Researcher: The target is methylthioribose kinase from Metalysinibacillus jejuensis.

Target sequence: MIQQFIELGQGYGDVYELIALVDTNKHRFHQAFIFTAKTDDGKPVASLAVAFKPVGESKFMPIYLCREGIPYDEEKLAQRIVVFTEAIQAIERNPVTVELKHSSVFKELALYYQHVVGILRMNNYLPNL

Starting minibinder: NKKLIRRIYFFLNGKSFIVYVYKIKKGGFLLELKQFYDGKIEFEEYFTNDDGDDLEDIVYIFFDKLEEELQ

Folding the sequences together gives this model.
């Protein structure tokens, strides 16, 4: 199983695109995530992601994500997190919150995504190879 | 002329790969696979307007073709 990280927000994406993907592909839903991290100056931020089962017999497991930068306060959730969580709950699921290192601590995004997949596999949120 | 609209990252056999998805100004999409550290195009495919505007389907078809190349 090969995880592919698909960044939204490059002309087509935001939280509402992620929600639309969930609604359209709920039969392949695997897991929804709230990735929390702290910036270099200690500011808590979040990103949102949804993993889907592969289409048919494909070995590729798509993980769509909205990039980091949503202010994160567990006691006063940002509206984008509320809207996302409600959309996942509408399909009788819940997002899981996972603490990660902030992407800026990595020299390049490829290393950040290796960190993400490693953490998610070790916690049994994603299948191994 | 092309506009980058999406990046897709995956890791395979100890190597990091990126697929760049471009919208072509005159119509269609171009998808290019590169090994992240090399920068050379390992595999690419053009999709015309006749192939549709559903980016999810185009991405699926691209990776289906890529799986055949990786065999």
């Amino acid at each position: 199983m090969i995880q592919q990280f698909i960044e939204l927000g490059q002309g087509y994406g935001d939280v509402y695109e992620l929600i639309a993907l969930v609604d359209t592909n709920k039969h392949r839903f695997h897991q929804a995530f709230i990735f929390t991290a702290k910036t270099d100056d200690g500011k808590p931020v979040a990103s949102l992601a949804v993993a889907f089962k592969p289409v048919g017999e494909s070995k590729f497991m798509p993980i769509y994500l909205c990039r980091e930068g949503i202010p994160y306060d567990e006691e006063k959730l940002a509206q984008r997190i509320v809207v996302f969580t409600e959309a996942i709950q509408a399909i009788e699921r819940n997002p899981v919150t996972v603490e990660l290192k902030h992407s800026s601590v990595f020299k390049e995004l490829a290393l950040y995504y290796q960190h993400v997949v490693g953490i998610l596999r070790m916690n049994n949120y994603l299948p191994n190879l | 002329n092309k506009k980058l609209i999406r990046r897709i990252y995956f890791f395979l056999n100890g190597k990091s790969f990126i697929v760049y998805v471009y919208k072509i100004k005159k119509g269609g999409f171009l998808l290019e696979l590169k090994q992240f550290y090399d920068g050379k195009i390992e595999f690419e495919e053009y999709f015309t307007n006749d192939d549709g505007d559903d980016l999810e389907d185009i991405v699926y078809i691209f990776f289906d073709k890529l799986e055949e190349e990786l065999q």

Modeller: All structures and outcomes here are model predictions, untested by experiment.

Researcher: What happens if the binder takes Arg7 to Lys and Tyr37 to His?

Modeller: That variant scores below the starting design, which stays the working design. Lys7, in the first strand, keeps the backbone hydrogen bond and salt bridge to target Glu7. His37, in a loop, loses tyrosine's hydrogen bond and packing with target Glu108, which may be the cost.

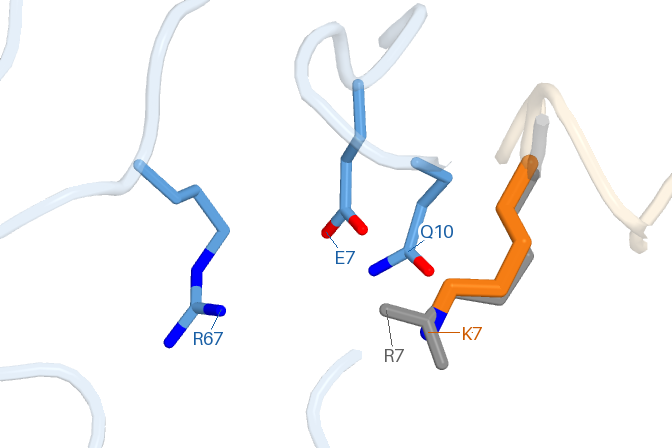
Binder Arg7 to Lys near target Glu7, Gln10 and Arg67, with the old side chain gray, the new orange and target residues blue. Here and below, any dashes link polar atoms that lie close in one sampled model; the discussion ignores those that don't recur across predictions.

Researcher: And Val59 to Ile with Tyr60 to Asn, in the binder's helix?

Modeller: The pair scores far above the start and becomes the working design. Position 59 has no steady target contact either way, and Asn60 only grazes target Val55, where tyrosine packed. Binder Tyr9 trades target Glu7 and Leu109 for Phe5 and Ala110, but the contacts don't clearly explain the gain.

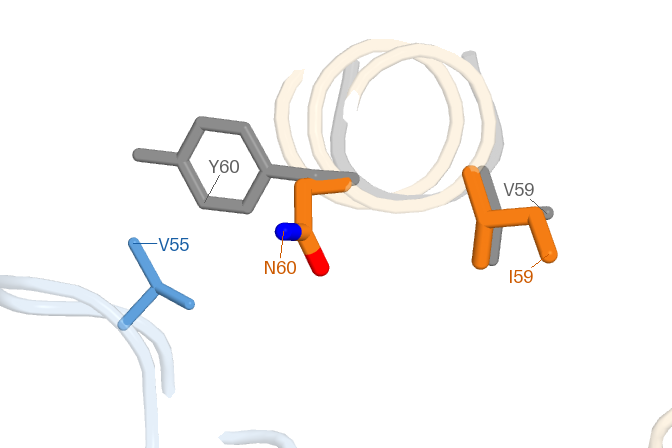
Binder Tyr60 to Asn and Val59 to Ile, with target Val55.

Researcher: How about Arg6 to Phe, Arg7 to Leu, Phe10 to Gly and Phe36 to Leu?

Modeller: It scores far below the working design, and the model cannot place it confidently. The arginines paired with target Glu17 and Glu7, Phe10 lay against target Ile2, Gln4 and Phe60, and Phe36 against target Leu109 and Ala110. Removing both charges and both rings probably sacrifices too much.

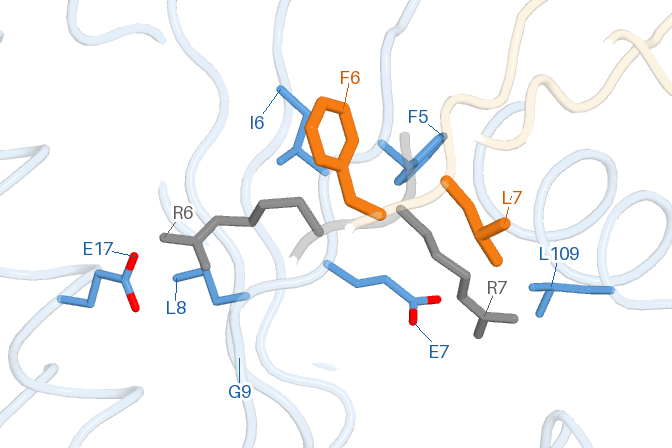
Binder Arg7 to Leu and Arg6 to Phe, with target residues including Glu7, Leu8 and Glu17.

Researcher: What of Arg6 to His, Phe11 to Met, Leu12 to Ser and Tyr37 to His?

Modeller: Together they score below the working design. His6 bonds to target Glu7's backbone but loses the Glu17 salt bridge, and Ser12 lets go of target Ile2. Met11's new packing on target Ala110, Leu111 and Gln114 apparently cannot compensate. Here His37 holds target Glu108, so histidine need not break that contact.

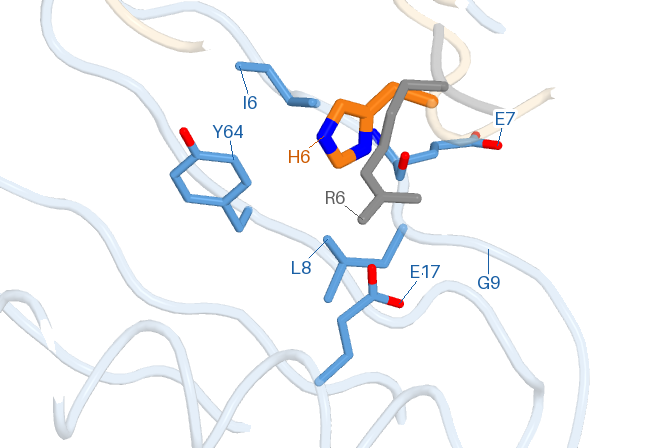
Binder Arg6 to His, with target residues including Ile6, Glu7 and Glu17.

Researcher: Suppose Arg6 to His comes with Arg7 to Phe, Phe10 to Met and Glu56 to Tyr?

Modeller: The variant scores far below, with no reliable placement. Glu56, in the helix, touched target Leu21, hydrogen-bonded to Asn25 and paired with Arg28. Neutralizing it and both arginines plausibly strips away the charge complementarity.

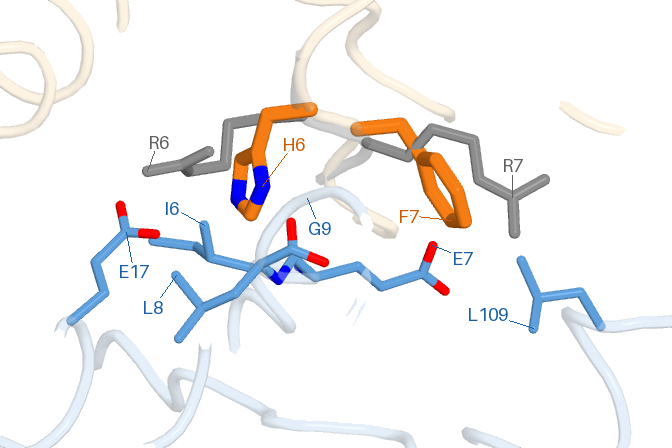
Binder Arg7 to Phe and Arg6 to His, overlaid on the earlier design's pose, with target Glu7, Leu8 and Glu17.

Researcher: And Arg6 to His with Phe10 to Trp?

Modeller: This scores far below the working design. His6 again lacks the salt bridge to target Glu17, while Trp10 keeps phenylalanine's partners. The earlier His6 variant with Phe10 intact fell less, so the larger ring may contribute, though other mutations differ too.

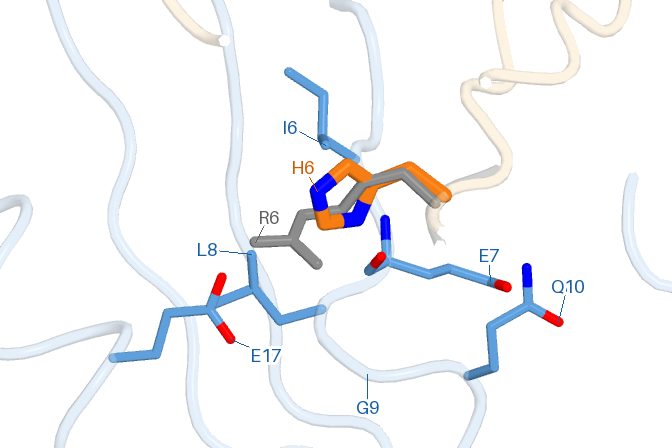
Binder Arg6 to His, with target residues including Glu7, Leu8 and Glu17.

Researcher: What do Lys3 to Glu and Arg7 to Phe give?

Modeller: A score far below the working design. Position 3 has no steady target contact before or after. Phe7 keeps the backbone bond to target Glu7 but loses the packing and salt bridge, suggesting that this acid prefers a positive neighbour.

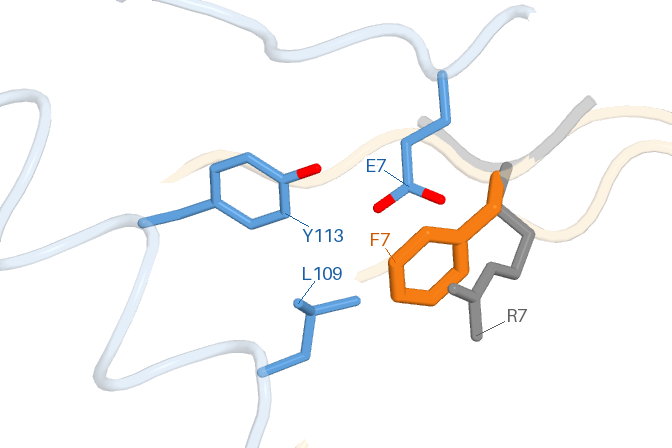
Binder Arg7 to Phe, with target Glu7, Leu109 and Tyr113.

Researcher: How does Arg6 to Val with Glu67 to Leu fare?

Modeller: It scores far below, and the binder shifts. Val6 packs on the target's strand but cannot pair with its Glu17. Leu67, in the helix, gives up hydrogen bonds to target Ser58 and the Lys59 backbone, and hardly reaches Ile2. Binder Tyr9 moves its backbone bond from target Phe5 to Gln4, so the strand pairing seems to slip.

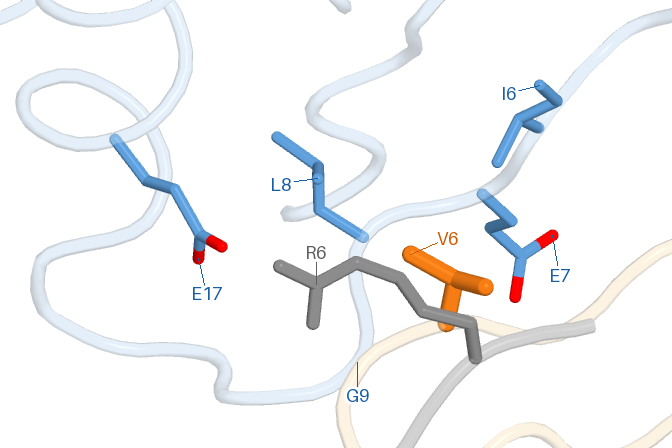
Binder Arg6 to Val, with target residues including Ile6, Leu8 and Glu17.

Researcher: And Phe36 to Leu with Phe63 to Glu?

Modeller: That pair scores below the working design. Leu36 keeps target Ala110 but loses Leu109, while Glu63, in the helix, stays against target Phe60 and adds a hydrogen bond to Gln4. The loop's reduced packing is a possible cause.

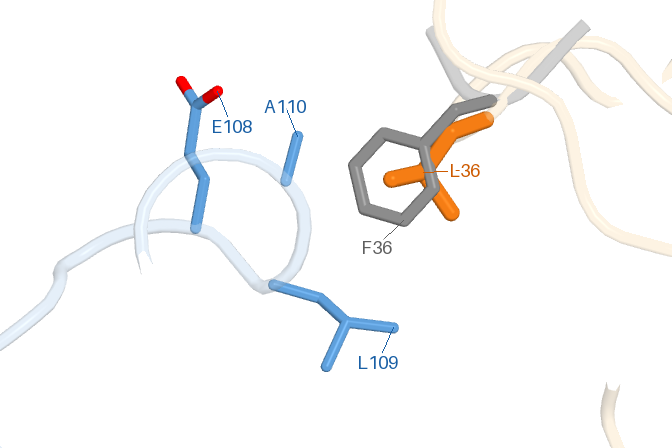
Binder Phe36 to Leu, with target Glu108, Leu109 and Ala110.

Researcher: What about Ile8 to Thr and Leu12 to Ile?

Modeller: They score far below. Both strand positions keep their target partners, Ile6 and Ile2 respectively, although binder Arg6 leaves target Leu8. The contacts explain little; perhaps polar threonine suits Ile6 poorly.

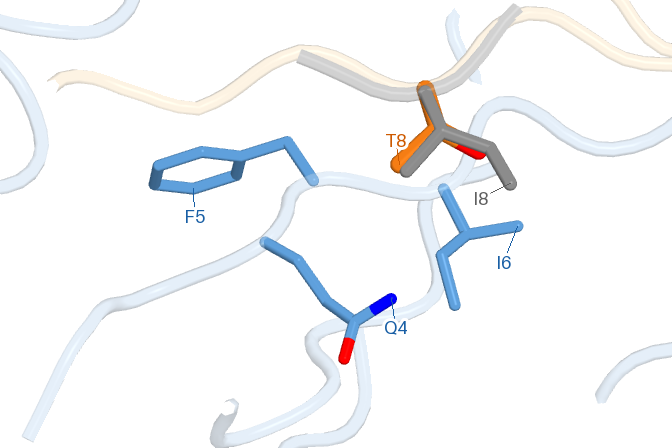
Binder Ile8 to Thr, with target Gln4, Phe5 and Ile6.

Researcher: Then Arg7 to Thr with Ile8 to Tyr?

Modeller: The result scores far below the working design. Thr7 retains only the backbone bond to target Glu7. Tyr8 adds target Gln4 to its Ile6 contact, but binder Arg6 loses target Leu8 and Glu17. Losing the strand's salt bridges is a likely cause.

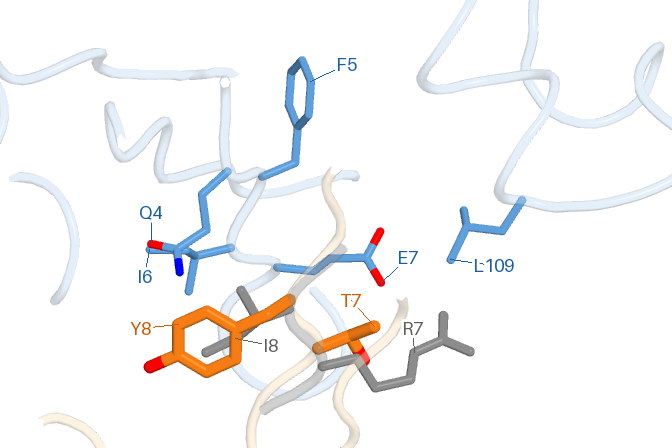
Binder Arg7 to Thr and Ile8 to Tyr, with target residues including Gln4, Ile6 and Glu7.

Researcher: What comes of Arg6 to Lys and Glu56 to Lys?

Modeller: It scores far below, and its position on the target is uncertain. Lys6 preserves the charge that faced target Glu17, but Lys56 reverses the one that faced target Arg28. Repulsion there is plausible, though neither mutation is isolated.

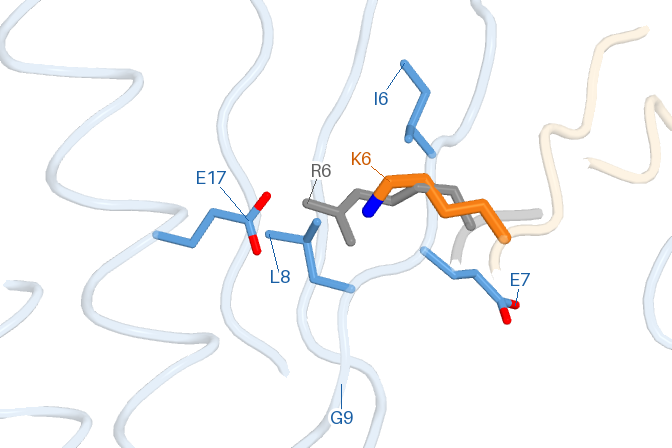
Binder Arg6 to Lys, with target residues including Leu8 and Glu17.

Researcher: And Leu12 to Tyr, Gly52 to Asp, Ile58 to Leu and Glu67 to Tyr?

Modeller: This set scores above the working design and replaces it. Tyr12 keeps target Ile2. Tyr67 trades glutamate's hydrogen bonds for packing on target Ile2 and Lys59, while keeping Phe60. Aromatic rings may cover this hydrophobic patch better. Positions 52 and 58 make no steady target contact, but could influence the helix.

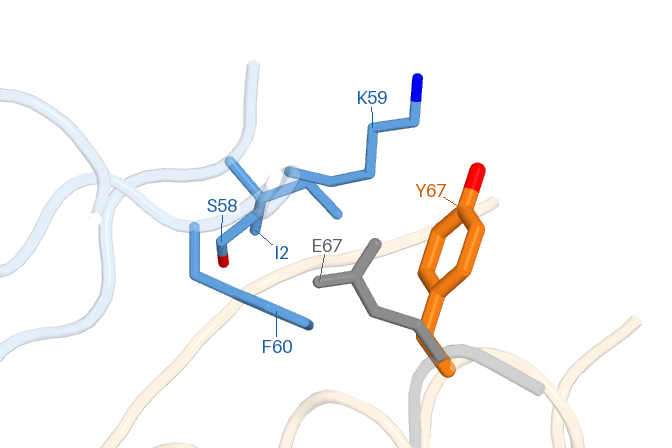
Binder Glu67 to Tyr, with target Ile2, Ser58, Lys59 and Phe60.

Researcher: How about Ile8 to Leu, Tyr9 to Phe, Phe36 to Tyr and Tyr67 to Phe?

Modeller: The combination scores far below the new working design. Leu8 and Phe67 keep their partners. Phe9 holds its backbone bond and target Tyr113, but packs on Glu7 and Leu109 instead of Phe5 and Ala110. Tyr36 loses target Glu108, Leu109 and Ala110, perhaps because its hydroxyl fits poorly there.

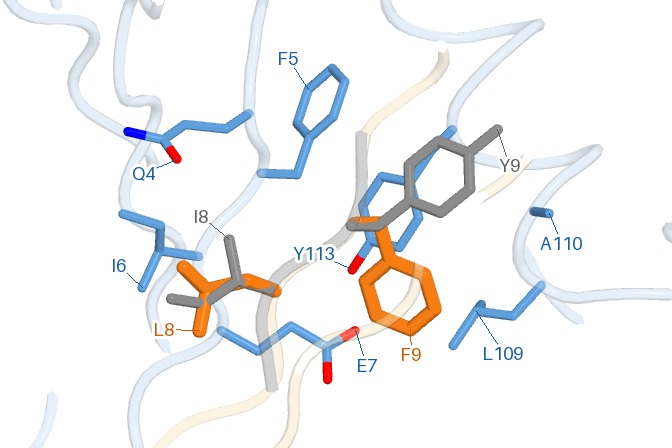
Binder Tyr9 to Phe and Ile8 to Leu, with target residues including Phe5, Ile6 and Tyr113.

Researcher: What happens with Asp38 to Thr and Phe63 to Ser?

Modeller: The variant scores above the working design and takes over. Loop position 38 makes no steady target contact either way. Ser63 stays against target Phe60 and hydrogen-bonds to Gln4, where phenylalanine only packed. Glu63 made that bond in a lower-scoring variant, so it guarantees nothing. Binder Asp64 also gains a bond to target Ser58, which may help.

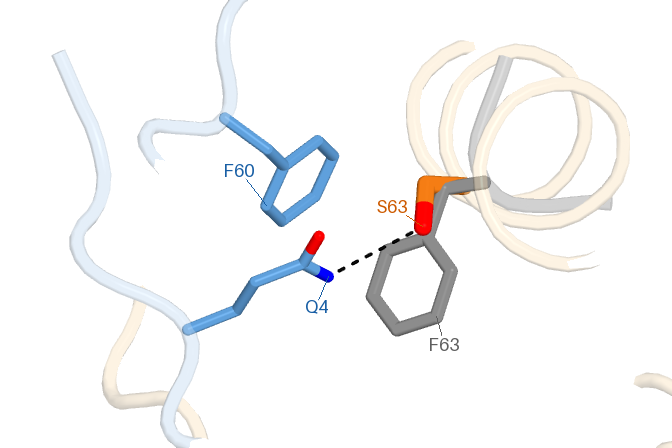
Binder Phe63 to Ser, with target Gln4 and Phe60.

Researcher: And Ile8 to Thr with Phe10 to Tyr?

Modeller: It scores far below the working design, without a trustworthy pose. Ile8 packed on target Gln4 and Ile6, and Phe10 on target Ile2 and Phe60. Both mutations put hydroxyls against a largely hydrophobic surface, where burial is probably costly.

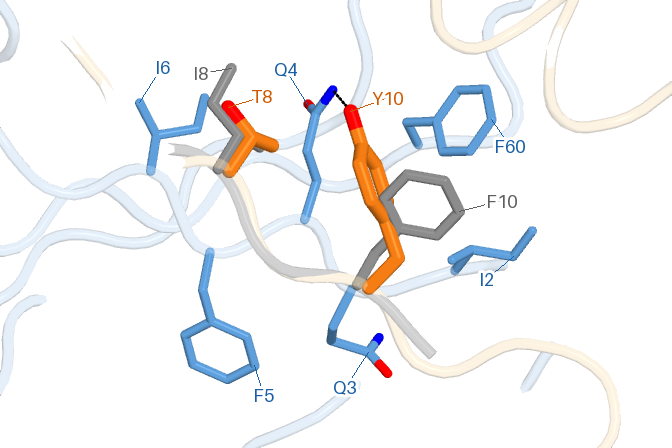
Binder Phe10 to Tyr and Ile8 to Thr, with target residues including Ile2, Ile6 and Phe60.

Researcher: Which design is best overall?

Modeller: The one carrying Tyr12, Thr38, Asp52, Leu58, Ile59, Asn60, Ser63 and Tyr67. It scores far above the start, with a confidently predicted interface.

Final sequence: NKKLIRRIYFFYNGKSFIVYVYKIKKGGFLLELKQFYTGKIEFEEYFTNDDDDDLEDLINIFSDKLYEELQ

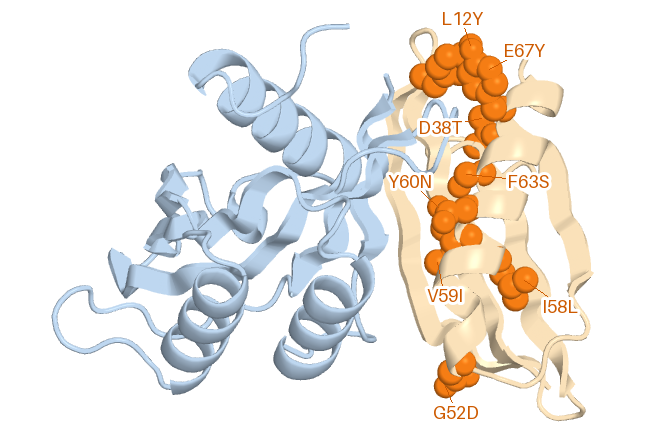
The final complex, target pale blue and binder pale orange, with side chains that differ from the start as orange spheres.

Researcher: What does this target want from a binder?

Modeller: The predictions favor a strand paired with target Phe5 and Glu7 through the backbones of binder Tyr9 and Arg7. Binder Arg6 and Arg7 supply positive charge for target Glu17 and Glu7, while acidic Glu56 meets target Arg28. Hydrophobic Ile8 and Phe10 cover target Ile6, Ile2 and Phe60, with Tyr12 and Tyr67 adding rings around Ile2. Binder Tyr9, Phe36 and Tyr37 cover the target's surface from Glu108 to Gln114. Small polar side chains are accommodated at binder positions 60 and 63.

The predictions disfavor removing those charges, adding hydroxyls at binder positions 8, 10 or 36, and shrinking or enlarging Phe10. Since mutations always came in groups, each single-position preference remains an inference.